User: The target is a PH domain-containing protein from Arenimonas, possibly just one domain of it.

Target sequence: MDERDEWLTRLRKMRLSWPVRCARTFTPEEMARLSEGLWPASLEDRWVVWHDAGLLRAWRGATGECIYEAELTVDDGGAGHCRILRVCDEPDMYTRSAADAGELDRFEGVLALLLGRRREAAA

Starting nanobody: QVQLAESGGGLVQPGGSLRLSCSASGGLSGIDLMGWYRQAPGKQRELVASIYVRNGKITNYADSVKGRFTISRDNVEKRVYLEMNNLKPEDTAVYYCNADGAEDYYWGQGTQVTVSS

Predicted starting complex, target first:
Amino acid sequence: MDERDEWLTRLRKMRLSWPVRCARTFTPEEMARLSEGLWPASLEDRWVVWHDAGLLRAWRGATGECIYEAELTVDDGGAGHCRILRVCDEPDMYTRSAADAGELDRFEGVLALLLGRRREAAA
Amino acid sequence: QVQLAESGGGLVQPGGSLRLSCSASGGLSGIDLMGWYRQAPGKQRELVASIYVRNGKITNYADSVKGRFTISRDNVEKRVYLEMNNLKPEDTAVYYCNADGAEDYYWGQGTQVTVSS
Repeated sequence: MDERDEWLTRLRKMRLSWPVRCARTFTPEEMARLSEGLWPASLEDRWVVWHDAGLLRAWRGATGECIYEAELTVDDGGAGHCRILRVCDEPDMYTRSAADAGELDRFEGVLALLLGRRREAAA
Repeated sequence: QVQLAESGGGLVQPGGSLRLSCSASGGLSGIDLMGWYRQAPGKQRELVASIYVRNGKITNYADSVKGRFTISRDNVEKRVYLEMNNLKPEDTAVYYCNADGAEDYYWGQGTQVTVSS
């Protein structure tokens, strides 16, 4: 049993959400990285990020609550496209940004934890 | 900036009880969750219990402590408590207070809990 399977038992579906327009695209290489996912190995890794079956989601590692959810469409070249980002709308659980742009910035920061670094030996 | 201070650790016999306290100084803006983690020698730090800052009725517990530990908070004093009952030797660890938000998180210095006869 791999550690991803254990995480999946703790991760929750998004419940209340509001939509934010999103124009993020992903290269085919990025789509492969999203499908591998980001699975916390230490407490410094505060997010789970994973694409499965057309849904890209980000969860808080401490609680398993889903904060971001995006339906991705894949074009003929294998690139992924996000048009709407759903953001958790449960103020008891999540302090949202003052504006939609702030949520897009947070989402990019979360994505960068997975996509901003290659998993290879440091030089 | 948030600074966290733990207290209440110590040596206790199996079956005993302890109450840990964590006080937070500074603003909690942007913090959603406070909680307790523990780390035993040679093991990874693990979640023990957590509680939401804005709704103290929403809590999480590690399976190993359910029914024995209770997390709570004091809205007025900005404190988080861990009531530990029916303590077992496997509860021996350094216990850390944590405050967690989407962009910020903070740790206390830790307090030792030792359960030994």

Where is the site?

Advisor: Mostly on target loops, around L43 to R46, A62 to E65 and P91 to T95, plus R60 on a strand and R106 on a helix. Numbering is sequential along each chain, with no antibody scheme. Every structure and effect on binding here is computed, not measured.

User: What does S29F+A102P+Y105G do to the nanobody?

Advisor: It is predicted to bind far worse, with no reliable pose. Originally, binder S29 has no lasting contact, A102 rests on target R106, and Y105 engages target E44 and R46. Losing that tyrosine may be costly, but the edits cannot be separated here.

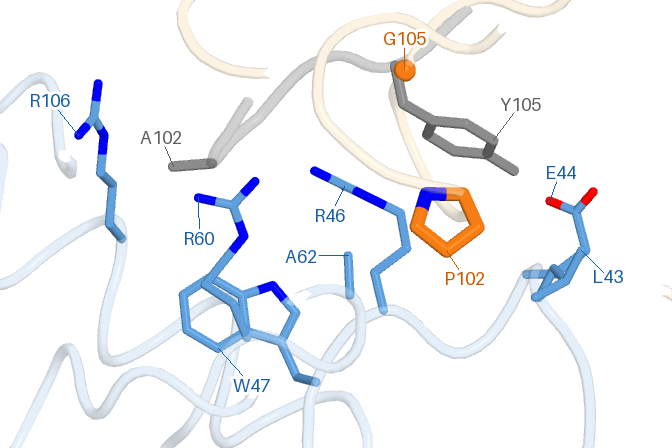
A102P and Y105G overlaid on the starting pose near target E44, R46 and R106, with old side chains gray, new ones orange and target residues blue. These views use one predicted model apiece and draw its polar contacts as dashes; the description keeps to bonds found in a majority of the models.

User: What about Y52H in CDR2?

Advisor: The modelled interaction gets weaker. Histidine keeps tyrosine's packing on target M93 and adds a hydrogen bond to target E65, but binder N55 loses its bond to target D92. The smaller ring may seat the loop less well.

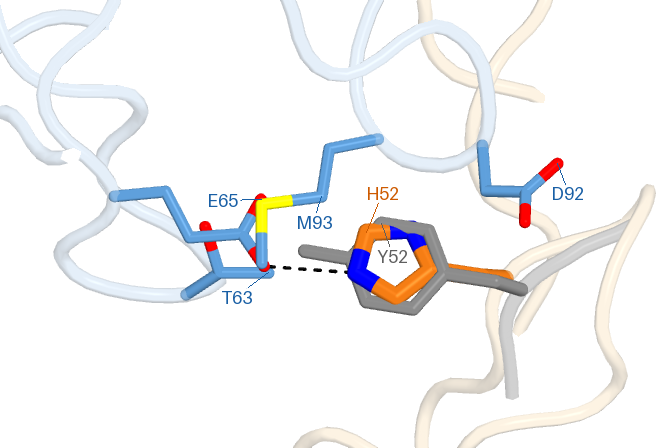
Y52H beside target E65, D92 and M93.

User: And A102P alone, in CDR3?

Advisor: It is predicted to boost binding. Alanine touches only target R106, while proline also reaches target Y94 and T95. Its ring probably fills more space and stiffens the loop. This becomes the working design.

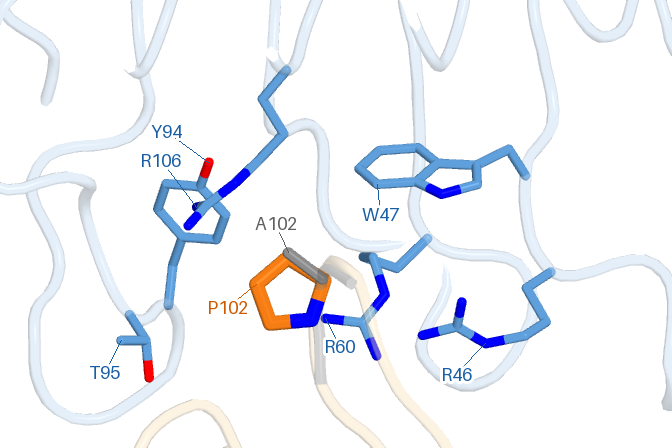
A102P among target Y94, T95 and R106.

User: How does G101V+P102A fare?

Advisor: It is predicted to weaken binding greatly. Binder G101's backbone hydrogen-bonds to target R46 and R60, whereas valine only grazes R46. Alanine gains a backbone bond to R46 but gives up proline's packing. Both edits may contribute, and neither is kept.

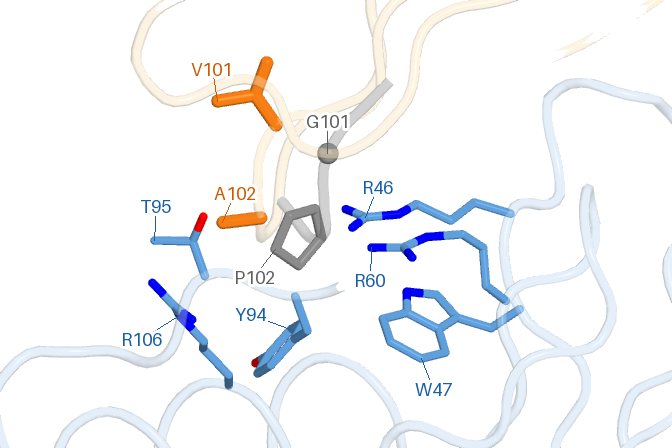
G101V and P102A near target R46, R60, Y94 and R106.

User: What happens with D100E+D104T?

Advisor: The modelled interaction gets stronger, making this the working design. The longer glutamate packs on target R60 and keeps that salt bridge, but loses the one to target R46. Threonine drops a backbone bond to R46. Binder D32 and Y52 gain contacts with R60, which may compensate, though neither edit can be credited alone.

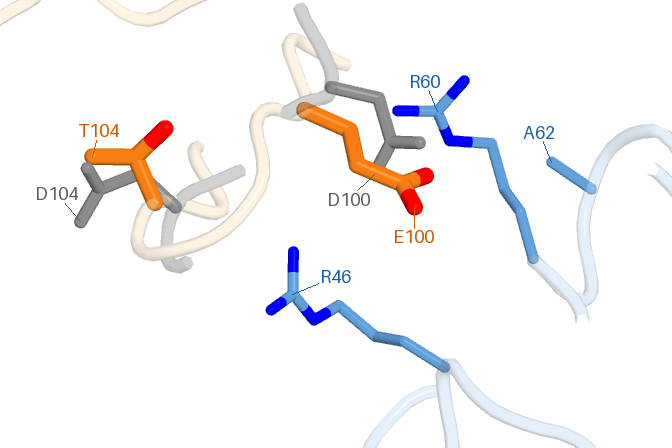
D100E and D104T near target R46, R60 and A62.

User: And L33Y+I58V+G101R?

Advisor: This variant is predicted to bind much worse, and its placement is uncertain. Beforehand, binder L33 lies against target T63, I58 against target M93, and G101 bonds to target R46. Crowding or repulsion from the target's arginines could be responsible.

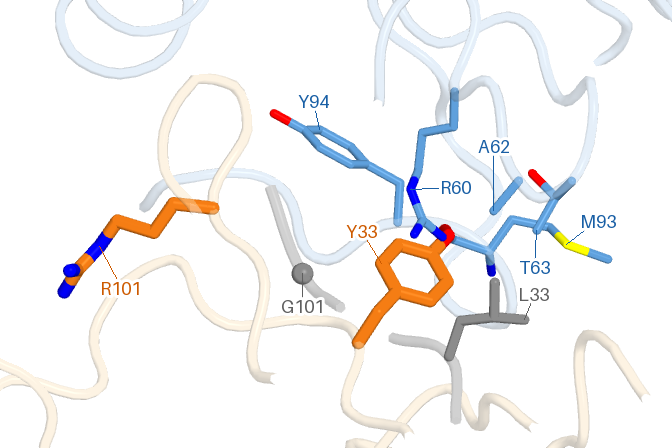
L33Y and G101R near target R60, T63 and M93.

User: What does S50R do in CDR2?

Advisor: It is predicted to strengthen binding and joins the working design. Serine hardly reaches target T63, while the longer arginine packs on target A62 and hydrogen-bonds to its backbone. That reach seems to outweigh binder Y52's lost contacts with target R60 and T63.

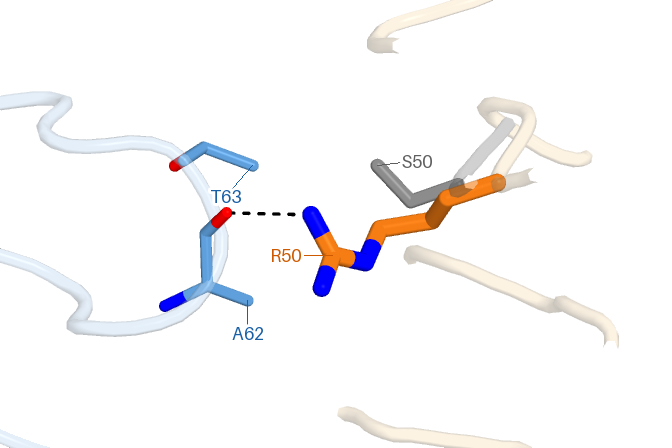
S50R beside target A62 and T63.

User: How about Y52Q?

Advisor: It is predicted to be very harmful, leaving no dependable pose. Tyrosine packs on target M93, and glutamine has no ring to offer. With histidine's milder setback, this suggests that a large aromatic suits the spot.

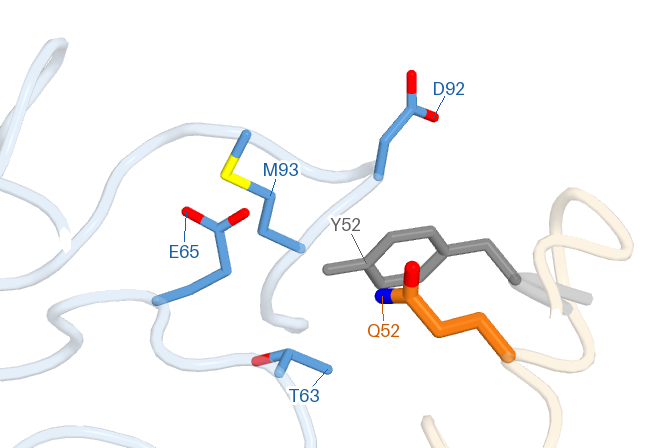
Y52Q near target T63, E65 and M93.

User: And R54Y, in the same loop?

Advisor: The modelled interaction gets far weaker, and no convincing pose emerges. Arginine hydrogen-bonds to target T95 and the backbone of target P91, a span that a rigid tyrosine probably cannot bridge.

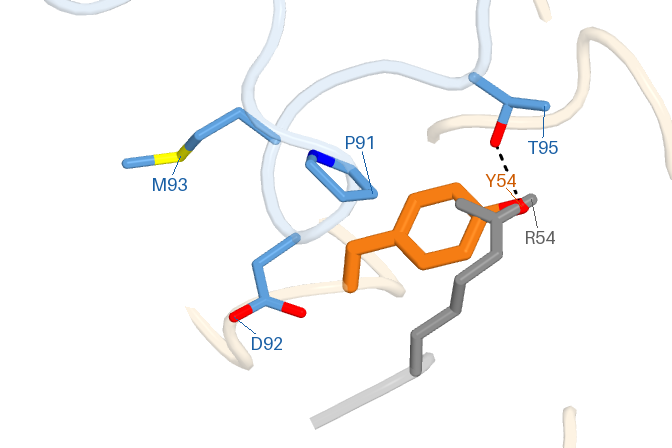
R54Y near target P91, D92 and T95.

User: What comes of L33N+I58P+E103D?

Advisor: It is predicted to be helpful, and becomes the working design. Asparagine packs on target T63 as leucine does, and binder position 58 now has no lasting contact with either residue. Aspartate keeps the salt bridge to target R106 without glutamate's packing. Binder Y52 gains a hydrogen bond to target E65, while R50 loses its bond to target A62. These exchanges do not clearly explain the gain.

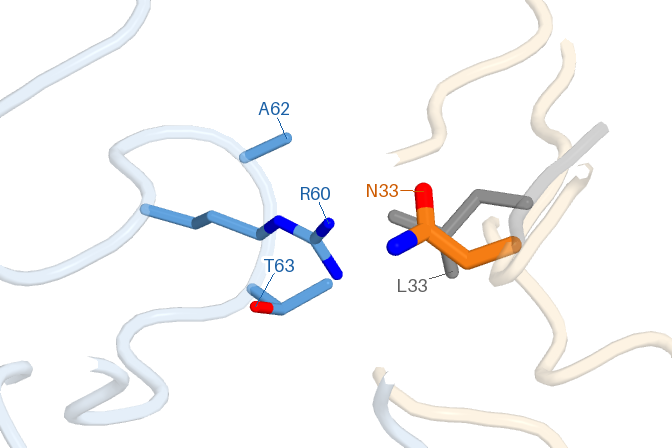
L33N near target R60, A62 and T63.

User: What does R54Y do in this background?

Advisor: It is again predicted to diminish binding sharply. Tyrosine lies against target D92 but loses the hydrogen bonds to target P91 and T95, so packing seems a poor substitute.

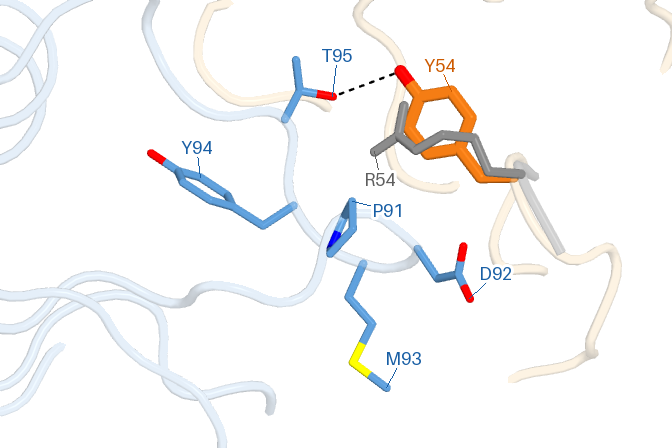
R54Y beside target P91, D92 and T95.

User: And R54K+E100D?

Advisor: Predicted binding is about unchanged, so the working design stands. Lysine preserves the bonds to target P91 and T95, suggesting that a long, flexible donor is what matters. Binder E100 by now forms salt bridges with target R46 and R60, and aspartate does likewise.

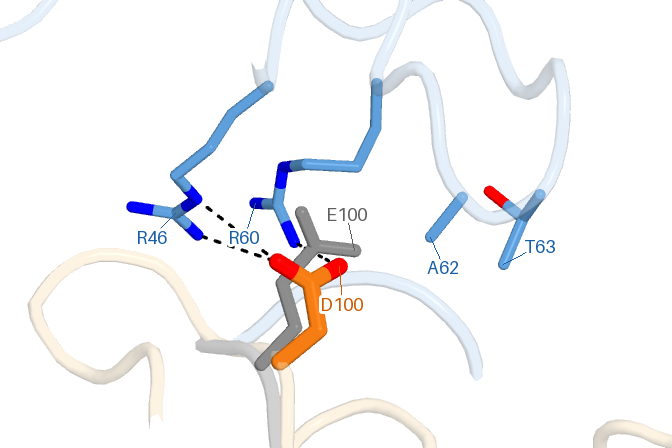
E100D near target R46, R60 and A62.

User: What about T59E in CDR2?

Advisor: It is predicted to be harmless, but brings no gain and is not kept. Threonine only brushes target T63, while glutamate packs there and forms a salt bridge with target R12. The cost of shedding water may offset that pairing.

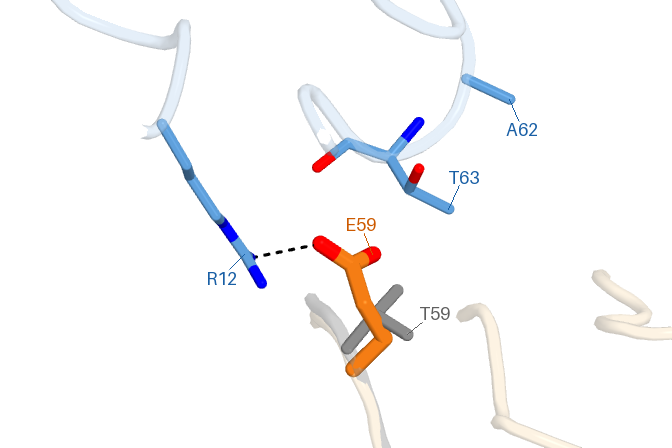
T59E beside target R12 and T63.

User: How does Y105V fare in CDR3?

Advisor: It is predicted to bind worse. Tyrosine hydrogen-bonds to target L43's backbone and packs on target E44 and R46. Valine, shorter and without a hydroxyl, keeps only the R46 contact.

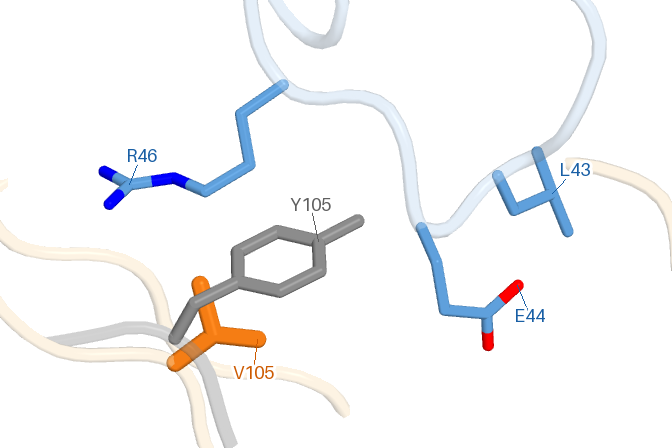
Y105V beside target L43, E44 and R46.

User: And N55Y+E100D+G101Y?

Advisor: The combination is predicted to weaken binding. Binder Y55 packs on target D92 as asparagine does, D100 keeps the salt bridges, and Y101's backbone bonds to target R46 and R60. Binder Y105 loses its bond to target L43, perhaps because added bulk shifts CDR3, but no edit is isolated.

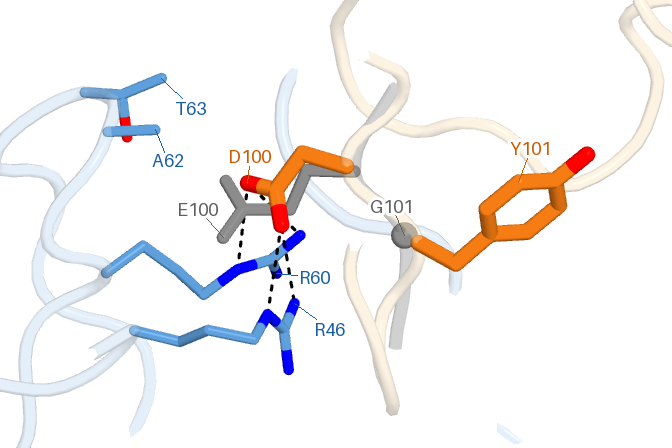
E100D and G101Y near target R46, R60 and A62.

User: What does E100D+T104S do?

Advisor: The modelled interaction stays about the same. Aspartate retains the salt bridges to target R46 and R60, and serine makes a backbone bond to R46, which threonine scarcely touches. Binder D32 loses its packing on R60, possibly cancelling any benefit. The working design stays.

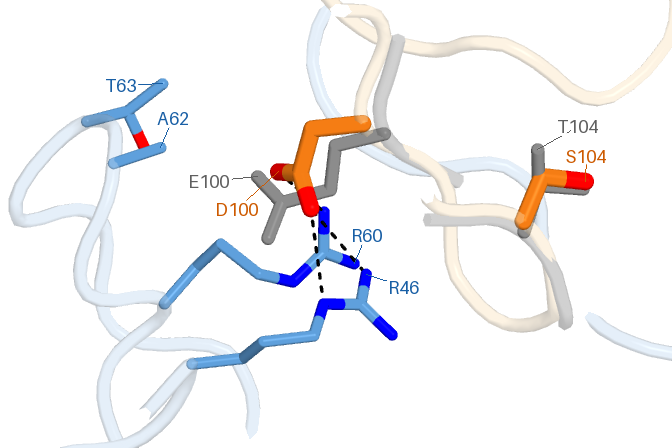
E100D and T104S near target R46, R60 and A62.

User: Which design is best overall?

Advisor: The one carrying L33N+S50R+I58P+D100E+A102P+E103D+D104T. It is predicted to bind far better than the start, with a confidently modelled interface.

Final sequence: QVQLAESGGGLVQPGGSLRLSCSASGGLSGIDNMGWYRQAPGKQRELVARIYVRNGKPTNYADSVKGRFTISRDNVEKRVYLEMNNLKPEDTAVYYCNAEGPDTYYWGQGTQVTVSS

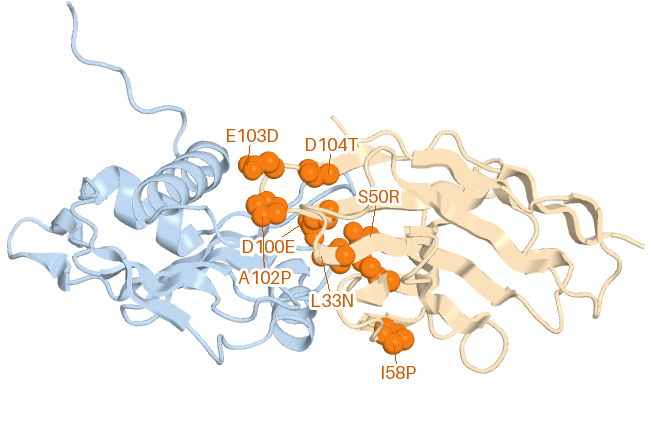
The final complex, with the target pale blue, the binder pale orange and side chains that differ from the start as orange spheres.

User: So what does this target want from a binder?

Advisor: The predictions favor acidic side chains facing its arginines: binder D32 at target R60, either acid at binder 100 for target R46 and R60, and an acid at binder 103 for target R106. Binder P102 fits against target Y94, T95 and R106, and binder R50 reaches target A62.

They also favor tyrosine at binder 52 against target M93, tyrosine at binder 105 across target L43, E44 and R46, and arginine or probably lysine at binder 54 for target P91 and T95. The binder's framework Y37, R45 and W107 cover target L43, though no variant tests them.

The predictions argue against shrinking either of those CDR tyrosines or placing tyrosine at binder 54. Glycine looks safest at binder 101, although its replacements all come with other edits. An extra salt bridge, like the one to target R12, need not improve predicted binding.